The starting design is a nanobody (VHH) directed at a DUF2277 domain-containing protein.

Target sequence: MCRNIRTLHNFDPPATNDEVHAAALQYVRKVSGSTRPSAANQAVFDRAVEEIAHITRHLLEDLVTSAPPKDRETEAAKARARARAEVRYGRTG

Starting nanobody: QLQLVESGGGLVQAGGSMRLSCAASRNVRHRLVGWHRQAPGKQRELVAKIQNGWPRYADSVKGRFTISRDNTKNTVYLQMNSLKVEDTAVYYCAAYSHSYDSYYWGQGTQVTVSS

Computed backbone of the complex, before any changes:
């Protein structure tokens, strides 16, 4: 199974800076093909992560919706239940 | 930056009503905005919050307090009815910002409920 960047918009409590940064990091790792940059590439890698996180925070700030905020604990419980159900049915990646 | 100014606090008898206002220096229409309170010697606690037109309330104030927003005035209100002595506190308006990764807070307004 591929790891996916999770939705961060419209949660209660709101997505944290750490969650946004982790999403940006995963994106940069995927597109650069590097989970850990070389010393030569460390600075450009880190800057890309920070710039993408910054833009992402602006996106989350400025998005509008009329949908009710998602409860973080409830959504986490749903995700755990779905994962357990997929395992019980014997599904393999 | 975002500035928040609370007003409307004061002295009120138990069973009475009071409306607090939180004036924002910028549009907060799609931000999470909340009212918190801090009684002497206690930690600050959430009272009510509103996001996307969807209010939520602490159990202790459900049915008595109503949060609302007037987007034309960049103002969020807390209507407090059936006030009790235990509602006595400094009430703070707060708005969340993803760019700040935290809340902007007002200076607070004192609400005192006398028996």
């Amino acid at each position: 199974m591929c790891r996916n960047i999770r939705t961060l918009h419209n949660f209660d409590p709101p997505a944290t800076n750490d969650e946004v940064h982790a999403a940006a990091l995963q994106y940069v790792r995927k597109v650069s093909g590097s989970t850990r940059p070389s010393a030569a590439n460390q600075a450009v890698f880190d800057r890309a992560v920070e710039e993408i996180a910054h833009i992402t925070r602006h996106l989350l700030e400025d998005l509008v919706t009329s949908a009710p905020p998602k409860d973080r604990e409830t959504e986490a419980a749903k995700a755990r239940a779905r994962a357990r159900a997929e395992v019980r049915y014997g599904r393999t990646g | 930056q975002l500035q928040l100014v609370e007003s409307g606090g004061g002295l009120v008898q138990a069973g009475g009503s009071m409306r607090l206002s939180c004036a924002a220096s910028r549009n907060v229409r799609h931000r999470l905005v909340g009212w918190h309170r801090q009684a002497p010697g206690k930690q600050r606690e959430l009272v009510a919050k509103i996001q996307n037109g969807w209010p939520r309330y602490a159990d202790s104030v459900k049915g008595r307090f109503t949060i609302s927003r007037d987007n034309t005035k960049n103002t969020v209100y807390l209507q407090m009815n059936s006030l009790k002595v235990e509602d006595t506190a400094v009430y703070y308006c707060a708005a969340y910002s993803h760019s700040y990764d935290s809340y902007y807070w007002g200076q607070g307004t004192q609400v005192t409920v006398s028996s």

All structures and outcomes here are computed predictions, untested by experiment. Numbering is sequential along each chain and follows no antibody scheme.

The nanobody sits across two target loops and the neighboring helices. In CDR1, His30 and Leu32 rest against target Val64 and Pro14 respectively, while Arg31 forms a salt bridge with target Glu61. In CDR2, Lys49 and Arg56 pair with target Asp12, and Gln51, Asn52 and Trp54 line the target loop from Thr65 to Pro69. CDR3 uses Tyr96, Ser97, His98, Ser99 and Asp101 to span the target from Pro14, Ala15 and Asn17 to helical Leu60 and Glu61. This design is the first template, the running best on which each round's replacements are made.

## Round 1: positions 52 and 99

With isoleucine in place of Asn52 and aspartate in place of Ser99, predicted binding is reduced. Asn52 normally hydrogen-bonds to target Asn10 and the Ala67 backbone, and the Ser99 backbone bonds to target Glu61. The variant cannot be placed reliably. Lost hydrogen bonds or repulsion from Glu61 could be responsible, and neither replacement is kept.

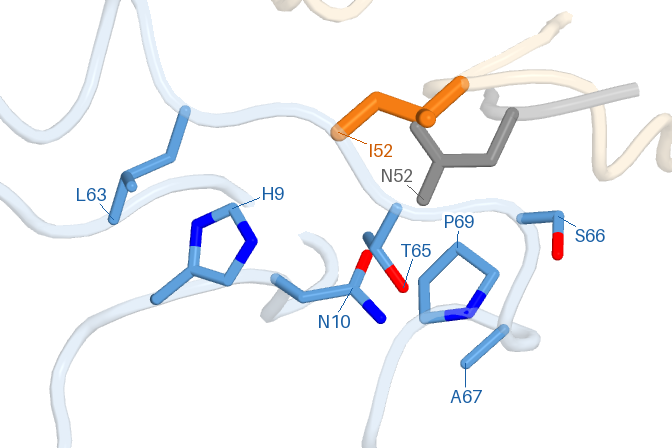
Isoleucine (orange) in place of Asn52 (gray), with target residues in blue, including Asn10, Thr65, Ser66 and Ala67. Throughout, dashed lines are the polar contacts of just the one model drawn; the discussion ignores those that don't recur across predictions.

## Round 2: position 99

Valine in place of Ser99 is computed to be favorable. The backbone hydrogen bond to target Glu61 gives way to packing against Arg57, His58 and Glu61 on the target helix. Even charged side chains have nonpolar stems, which a compact, branched residue may cover well. Val99 joins the template.

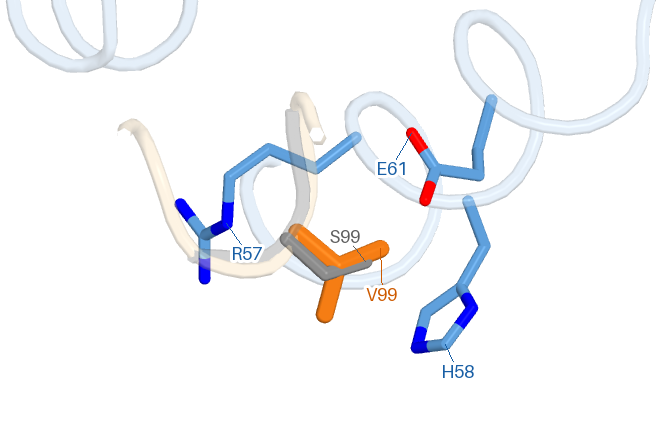
Valine in place of Ser99, with target Arg57, His58 and Glu61.

## Round 3: position 49

With valine in place of Lys49, the modelled interface deteriorates. The salt bridge to target Asp12 disappears, since valine is uncharged and hardly reaches it, and binder Val99 loses contact with target Arg57. The carboxylate probably needs a polar partner here, so Lys49 stays.

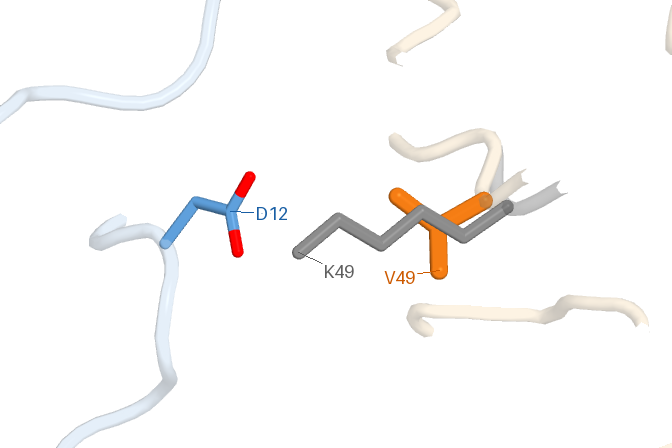
Valine in place of Lys49, with target Asp12.

## Round 4: position 49

Histidine in place of Lys49 leaves predicted binding essentially unchanged. A hydrogen bond to target Asp12 succeeds the salt bridge. Binder Val99 again loses target Arg57, which suggests that the previous setback comes mainly from removing a polar partner of Asp12. The template keeps lysine.

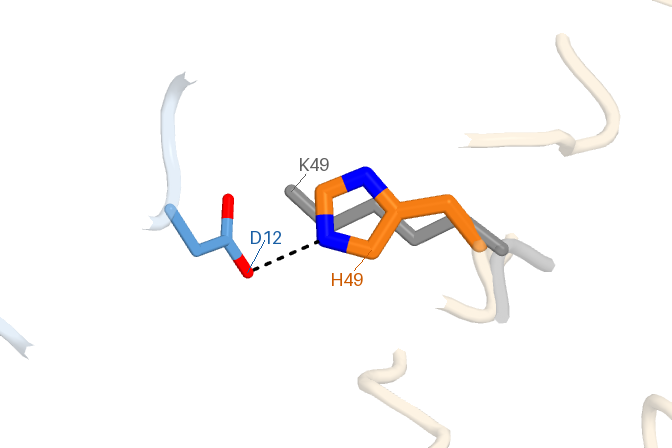
Histidine in place of Lys49, with target Asp12.

## Round 5: position 54

Valine in place of Trp54 is computed to be strongly unfavorable. Tryptophan lies against target Ala67, Pro68 and Pro69 and hydrogen-bonds to the Ser66 backbone. The variant has no dependable docking, plausibly because valine offers neither a broad ring for the prolines nor a side-chain donor. Trp54 remains.

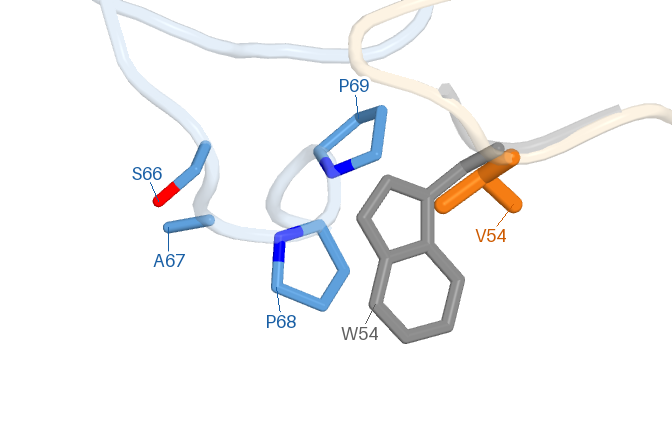
Valine in place of Trp54, with target Ser66 through Pro69.

## Round 6: positions 31 and 96

With histidine in place of Arg31 and proline in place of Tyr96, predicted binding is greatly reduced. In the template, Arg31 pairs with target Glu61, while Tyr96 covers target Pro14 and bonds to the Ala15 backbone. The new arrangement is too uncertain to read. A lost charge, a lost ring or a proline-distorted CDR3 could each contribute, and both replacements are dropped.

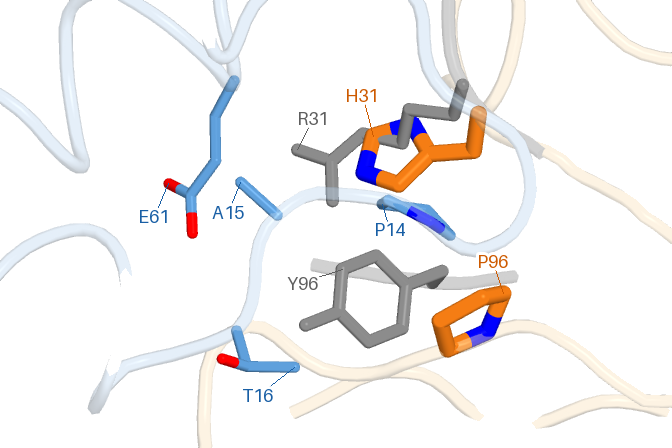
Proline in place of Tyr96 and histidine in place of Arg31, with target Pro14, Ala15, Thr16 and Glu61.

## Round 7: position 98

With tryptophan in place of His98, the nanobody is predicted to bind much more weakly. Histidine nestles among target Pro14, Ala15 and Leu60, bonding to the Ala15 backbone and, through its own backbone, to target Glu61. No trustworthy placement emerges for the variant, perhaps because the fused rings are too bulky for this site. The template stands.

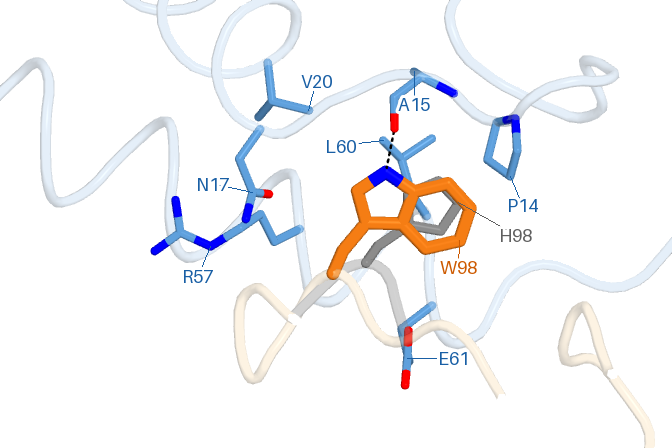
Tryptophan in place of His98, with target residues including Pro14, Ala15, Leu60 and Glu61.

## Round 8: position 98

With tyrosine in place of His98, the modelled interface improves. Tyrosine keeps the packing against target Pro14, Ala15 and Leu60 and the backbone bond to target Glu61, but gives up the hydrogen bond to Ala15. Its six-membered ring may fill this nonpolar patch well enough to outweigh that loss. Tyr98 is carried forward.

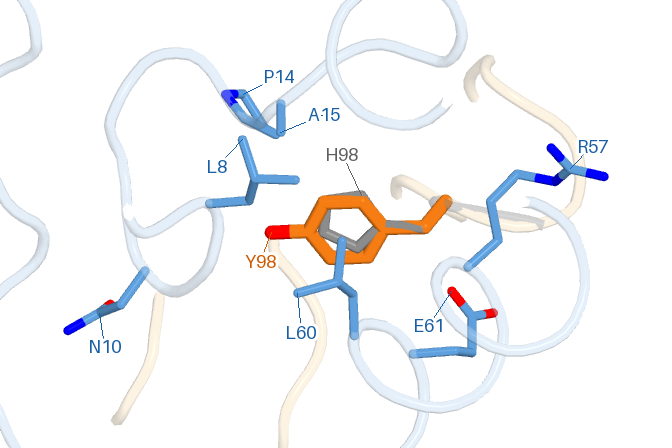
Tyrosine in place of His98, with target residues including Pro14, Ala15, Leu60 and Glu61.

## Round 9: position 30

Asparagine in place of His30 is computed to be roughly neutral. In the current template, histidine bonds to the backbone of target Glu61 and touches Asp62 and Val64. Asparagine retains the Val64 contact and bonds to the target backbone at Glu61, Asp62 and Leu63. The added bonds may only repay the cost of displacing water. His30 stays.

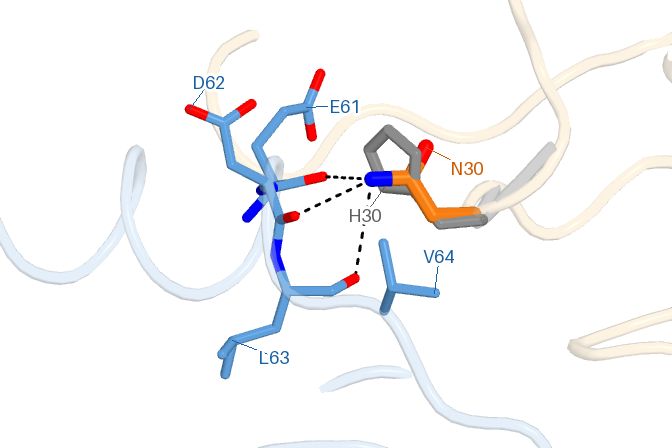
Asparagine in place of His30, with target Glu61 through Val64.

## Round 10: position 101

With asparagine in place of Asp101, predicted binding is about the same. The amide still rests against target Asn17 and bonds to its backbone, although the bond to its side chain is lost. Neither that bond nor the negative charge seems to offer much net benefit. The template is unaltered.

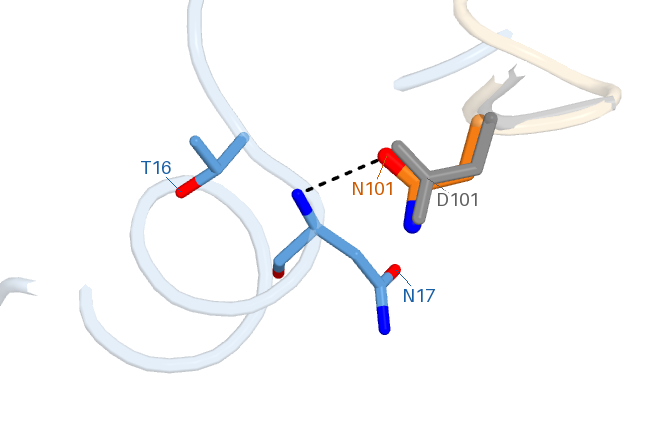
Asparagine in place of Asp101, with target Thr16 and Asn17.

## Round 11: positions 30 and 99

With asparagine in place of His30 and tyrosine in place of Val99, the modelled interface deteriorates sharply. Asn30 bonds to the target backbone at Asp62 and Leu63 instead of Glu61. Tyr99 keeps valine's packing partners and adds a hydrogen bond to target His58, while binder Asn52 loses contact with target Ser66.

Since Asn30 alone is neutral, suspicion falls on tyrosine or the combination. The contacts do not explain so large a decline. Neither replacement is kept.

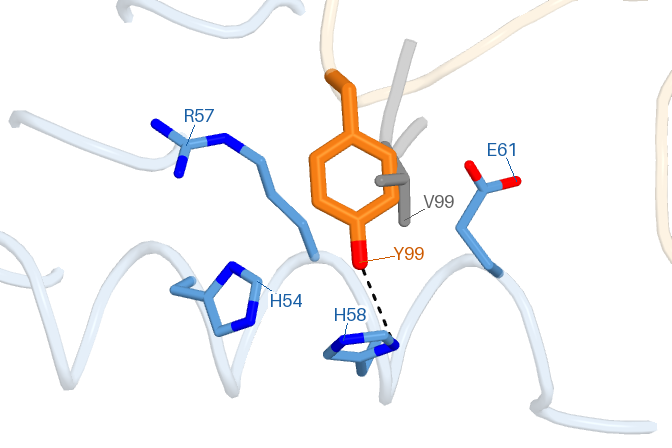
Tyrosine in place of Val99, with target His54, Arg57, His58 and Glu61.

## Round 12: position 54

Tyrosine in place of Trp54 is computed to be unfavorable. The nanobody docks differently, and where tryptophan holds the target loop from Ser66 to Pro69, tyrosine finds no consistent partner. Aromatic character alone appears insufficient, pointing to the shape of the indole and the position of its donor. Trp54 is retained.

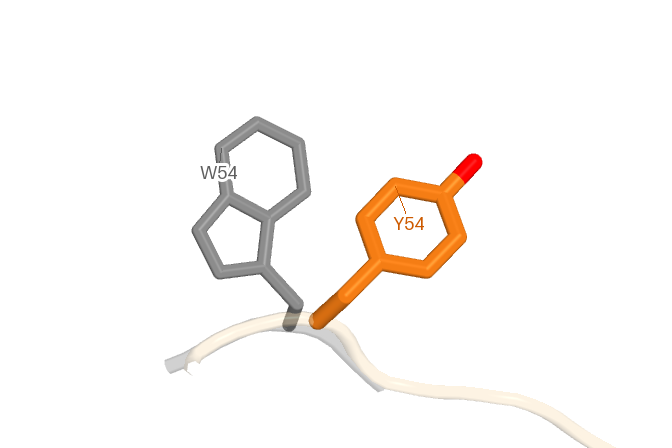
Tyrosine in place of Trp54, with the old binder overlaid on the new pose and no target residue near enough to draw.

## Round 13: position 97

With lysine in place of Ser97, the nanobody is predicted to bind more weakly. Serine hydrogen-bonds to target Glu61, whereas lysine only grazes it despite the complementary charge. Binder Val99 loses target His58 and Glu61, although binder Gln51 and Tyr98 gain contacts. The long side chain may unsettle CDR3 against the helix. Ser97 stays.

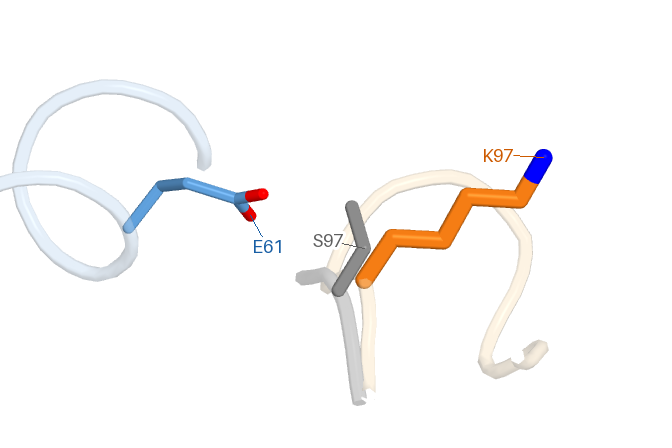
Lysine in place of Ser97, with target Glu61.

## Round 14: positions 56 and 101

With lysine in place of Arg56 and glycine in place of Asp101, predicted binding is greatly improved. Lysine preserves the salt bridge to target Asp12. Glycine gives up the hydrogen bonds and nearly all contact with target Asn17, while the backbone of binder Val99 gains a bond to target Glu61.

Glycine may let CDR3 settle against the helix, or lysine may suit Asp12 better, but their contributions cannot be separated. Both enter the template.

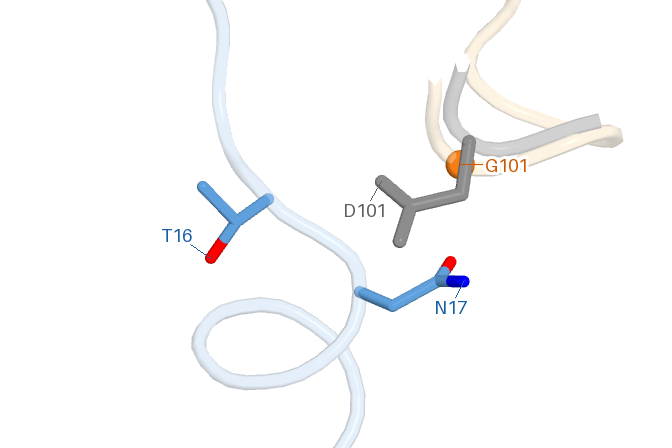
Glycine in place of Asp101, with target Thr16 and Asn17.

## Round 15: position 52

Leucine in place of Asn52 is computed to be highly unfavorable. Asparagine links the target loops, bonding to Asn10 and the Ala67 backbone while resting against Thr65 and Ser66. Leucine merely brushes target His9, Asn10 and Thr65, and a new bond from binder Trp54 to the Ala67 backbone does not compensate. As round 1 also suggests, this site seems to need a polar side chain. Asn52 remains.

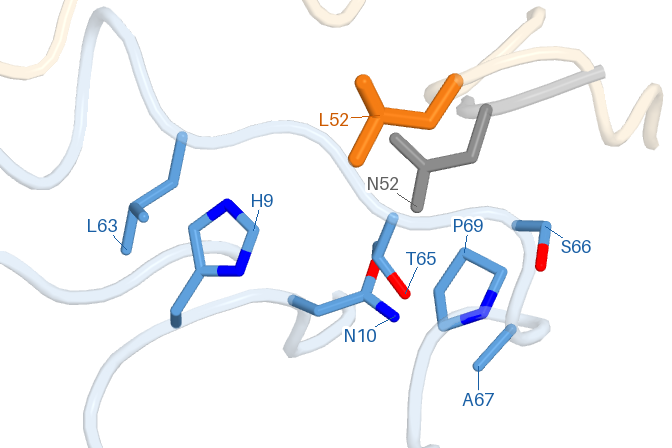
Leucine in place of Asn52, with target residues including His9, Asn10, Thr65 and Ala67.

## Round 16: position 98

With histidine back in place of Tyr98, predicted binding is reduced. Histidine recovers the bond to the target Ala15 backbone and touches target Arg57, but loses tyrosine's packing against Glu61. In agreement with round 8, the fit of the ring appears to matter more than the extra hydrogen bond. Tyr98 stays.

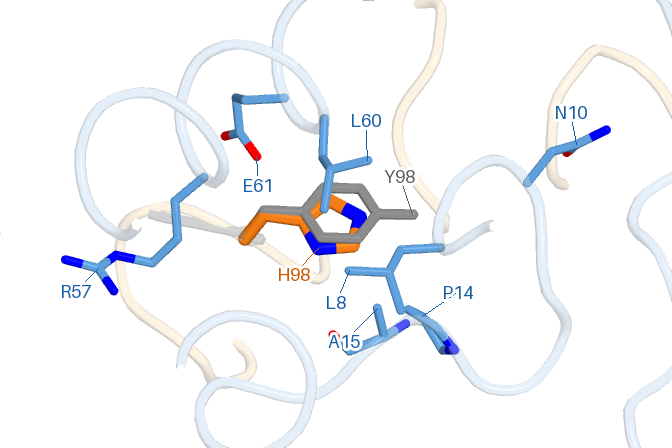
Histidine in place of Tyr98, with target residues including Pro14, Ala15, Arg57 and Leu60.

## Round 17: position 98

With threonine in place of Tyr98, the modelled interface deteriorates severely. Threonine touches target Arg57 and Leu60 and keeps the backbone bond to Glu61, but no longer covers Pro14 and Ala15. Binder Val99 also loses its backbone bond to Glu61. A small side chain probably cannot bridge the target's loop and helix, and the template keeps tyrosine.

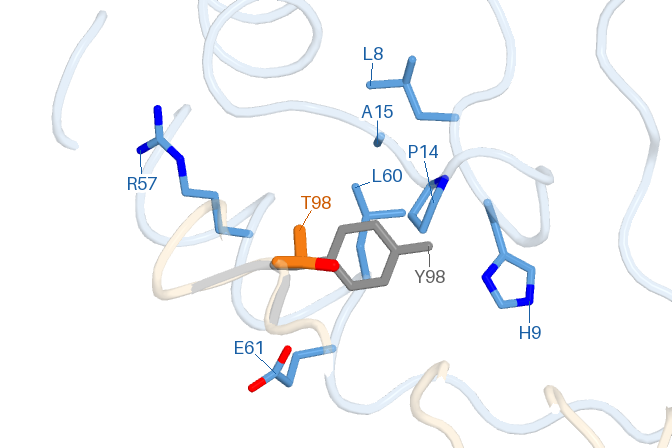
Threonine in place of Tyr98, with target residues including Pro14, Ala15, Arg57 and Leu60.

## Round 18: positions 30 and 101

With glycine in place of His30 and glutamine in place of Gly101, the nanobody is predicted to bind more weakly. Gly30 loses the packing against target Val64, while Gln101 bonds to target Asn17 and touches Arg57. Some packing is gained elsewhere, but hydrogen bonds from binder Asn52 to target Ala67 and from binder Val99 to target Glu61 disappear. Either replacement could be shifting the fit, and neither is kept.

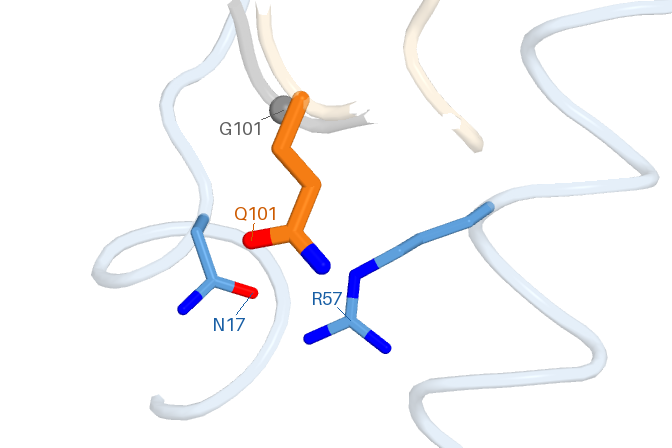
Glutamine in place of Gly101, with target Asn17 and Arg57.

## The resulting design

The best design carries lysine in place of Arg56, tyrosine in place of His98, valine in place of Ser99 and glycine in place of Asp101. It is predicted to bind far more tightly than the start, with a confidently modelled interface.

Final nanobody: QLQLVESGGGLVQAGGSMRLSCAASRNVRHRLVGWHRQAPGKQRELVAKIQNGWPKYADSVKGRFTISRDNTKNTVYLQMNSLKVEDTAVYYCAAYSYVYGSYYWGQGTQVTVSS

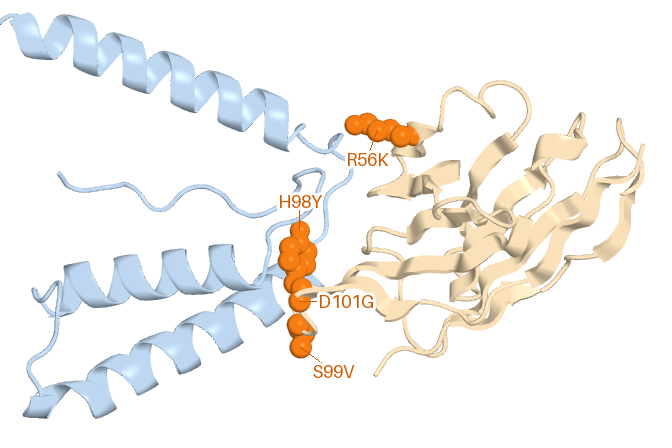
The whole final complex, with the target pale blue, the binder pale orange and the side chains that differ from the start as orange spheres.

In CDR2, the predictions favor tryptophan at 54 against the target's Ser66 to Pro69 loop, and asparagine at 52 to link that loop with target Asn10. They also favor polar partners for target Asp12: lysine or histidine at 49, and a positive residue at 56.

In CDR3, they favor a small hydrogen-bonding residue at 97, tyrosine at 98 between target Pro14 and Leu60, and compact valine at 99 against the helix. Glycine at 101 is favored together with lysine at 56. Binder Arg31 and Tyr96 appear worth preserving, though they are only tested together, while position 30 tolerates asparagine.

The predictions disfavor aliphatic residues at 49 and 52, smaller substitutes for Trp54, lysine at 97, very large or small residues at 98, and probably a bulky ring at 99. On this target, they tend to reward a side chain that fits its site over one that simply adds hydrogen bonds.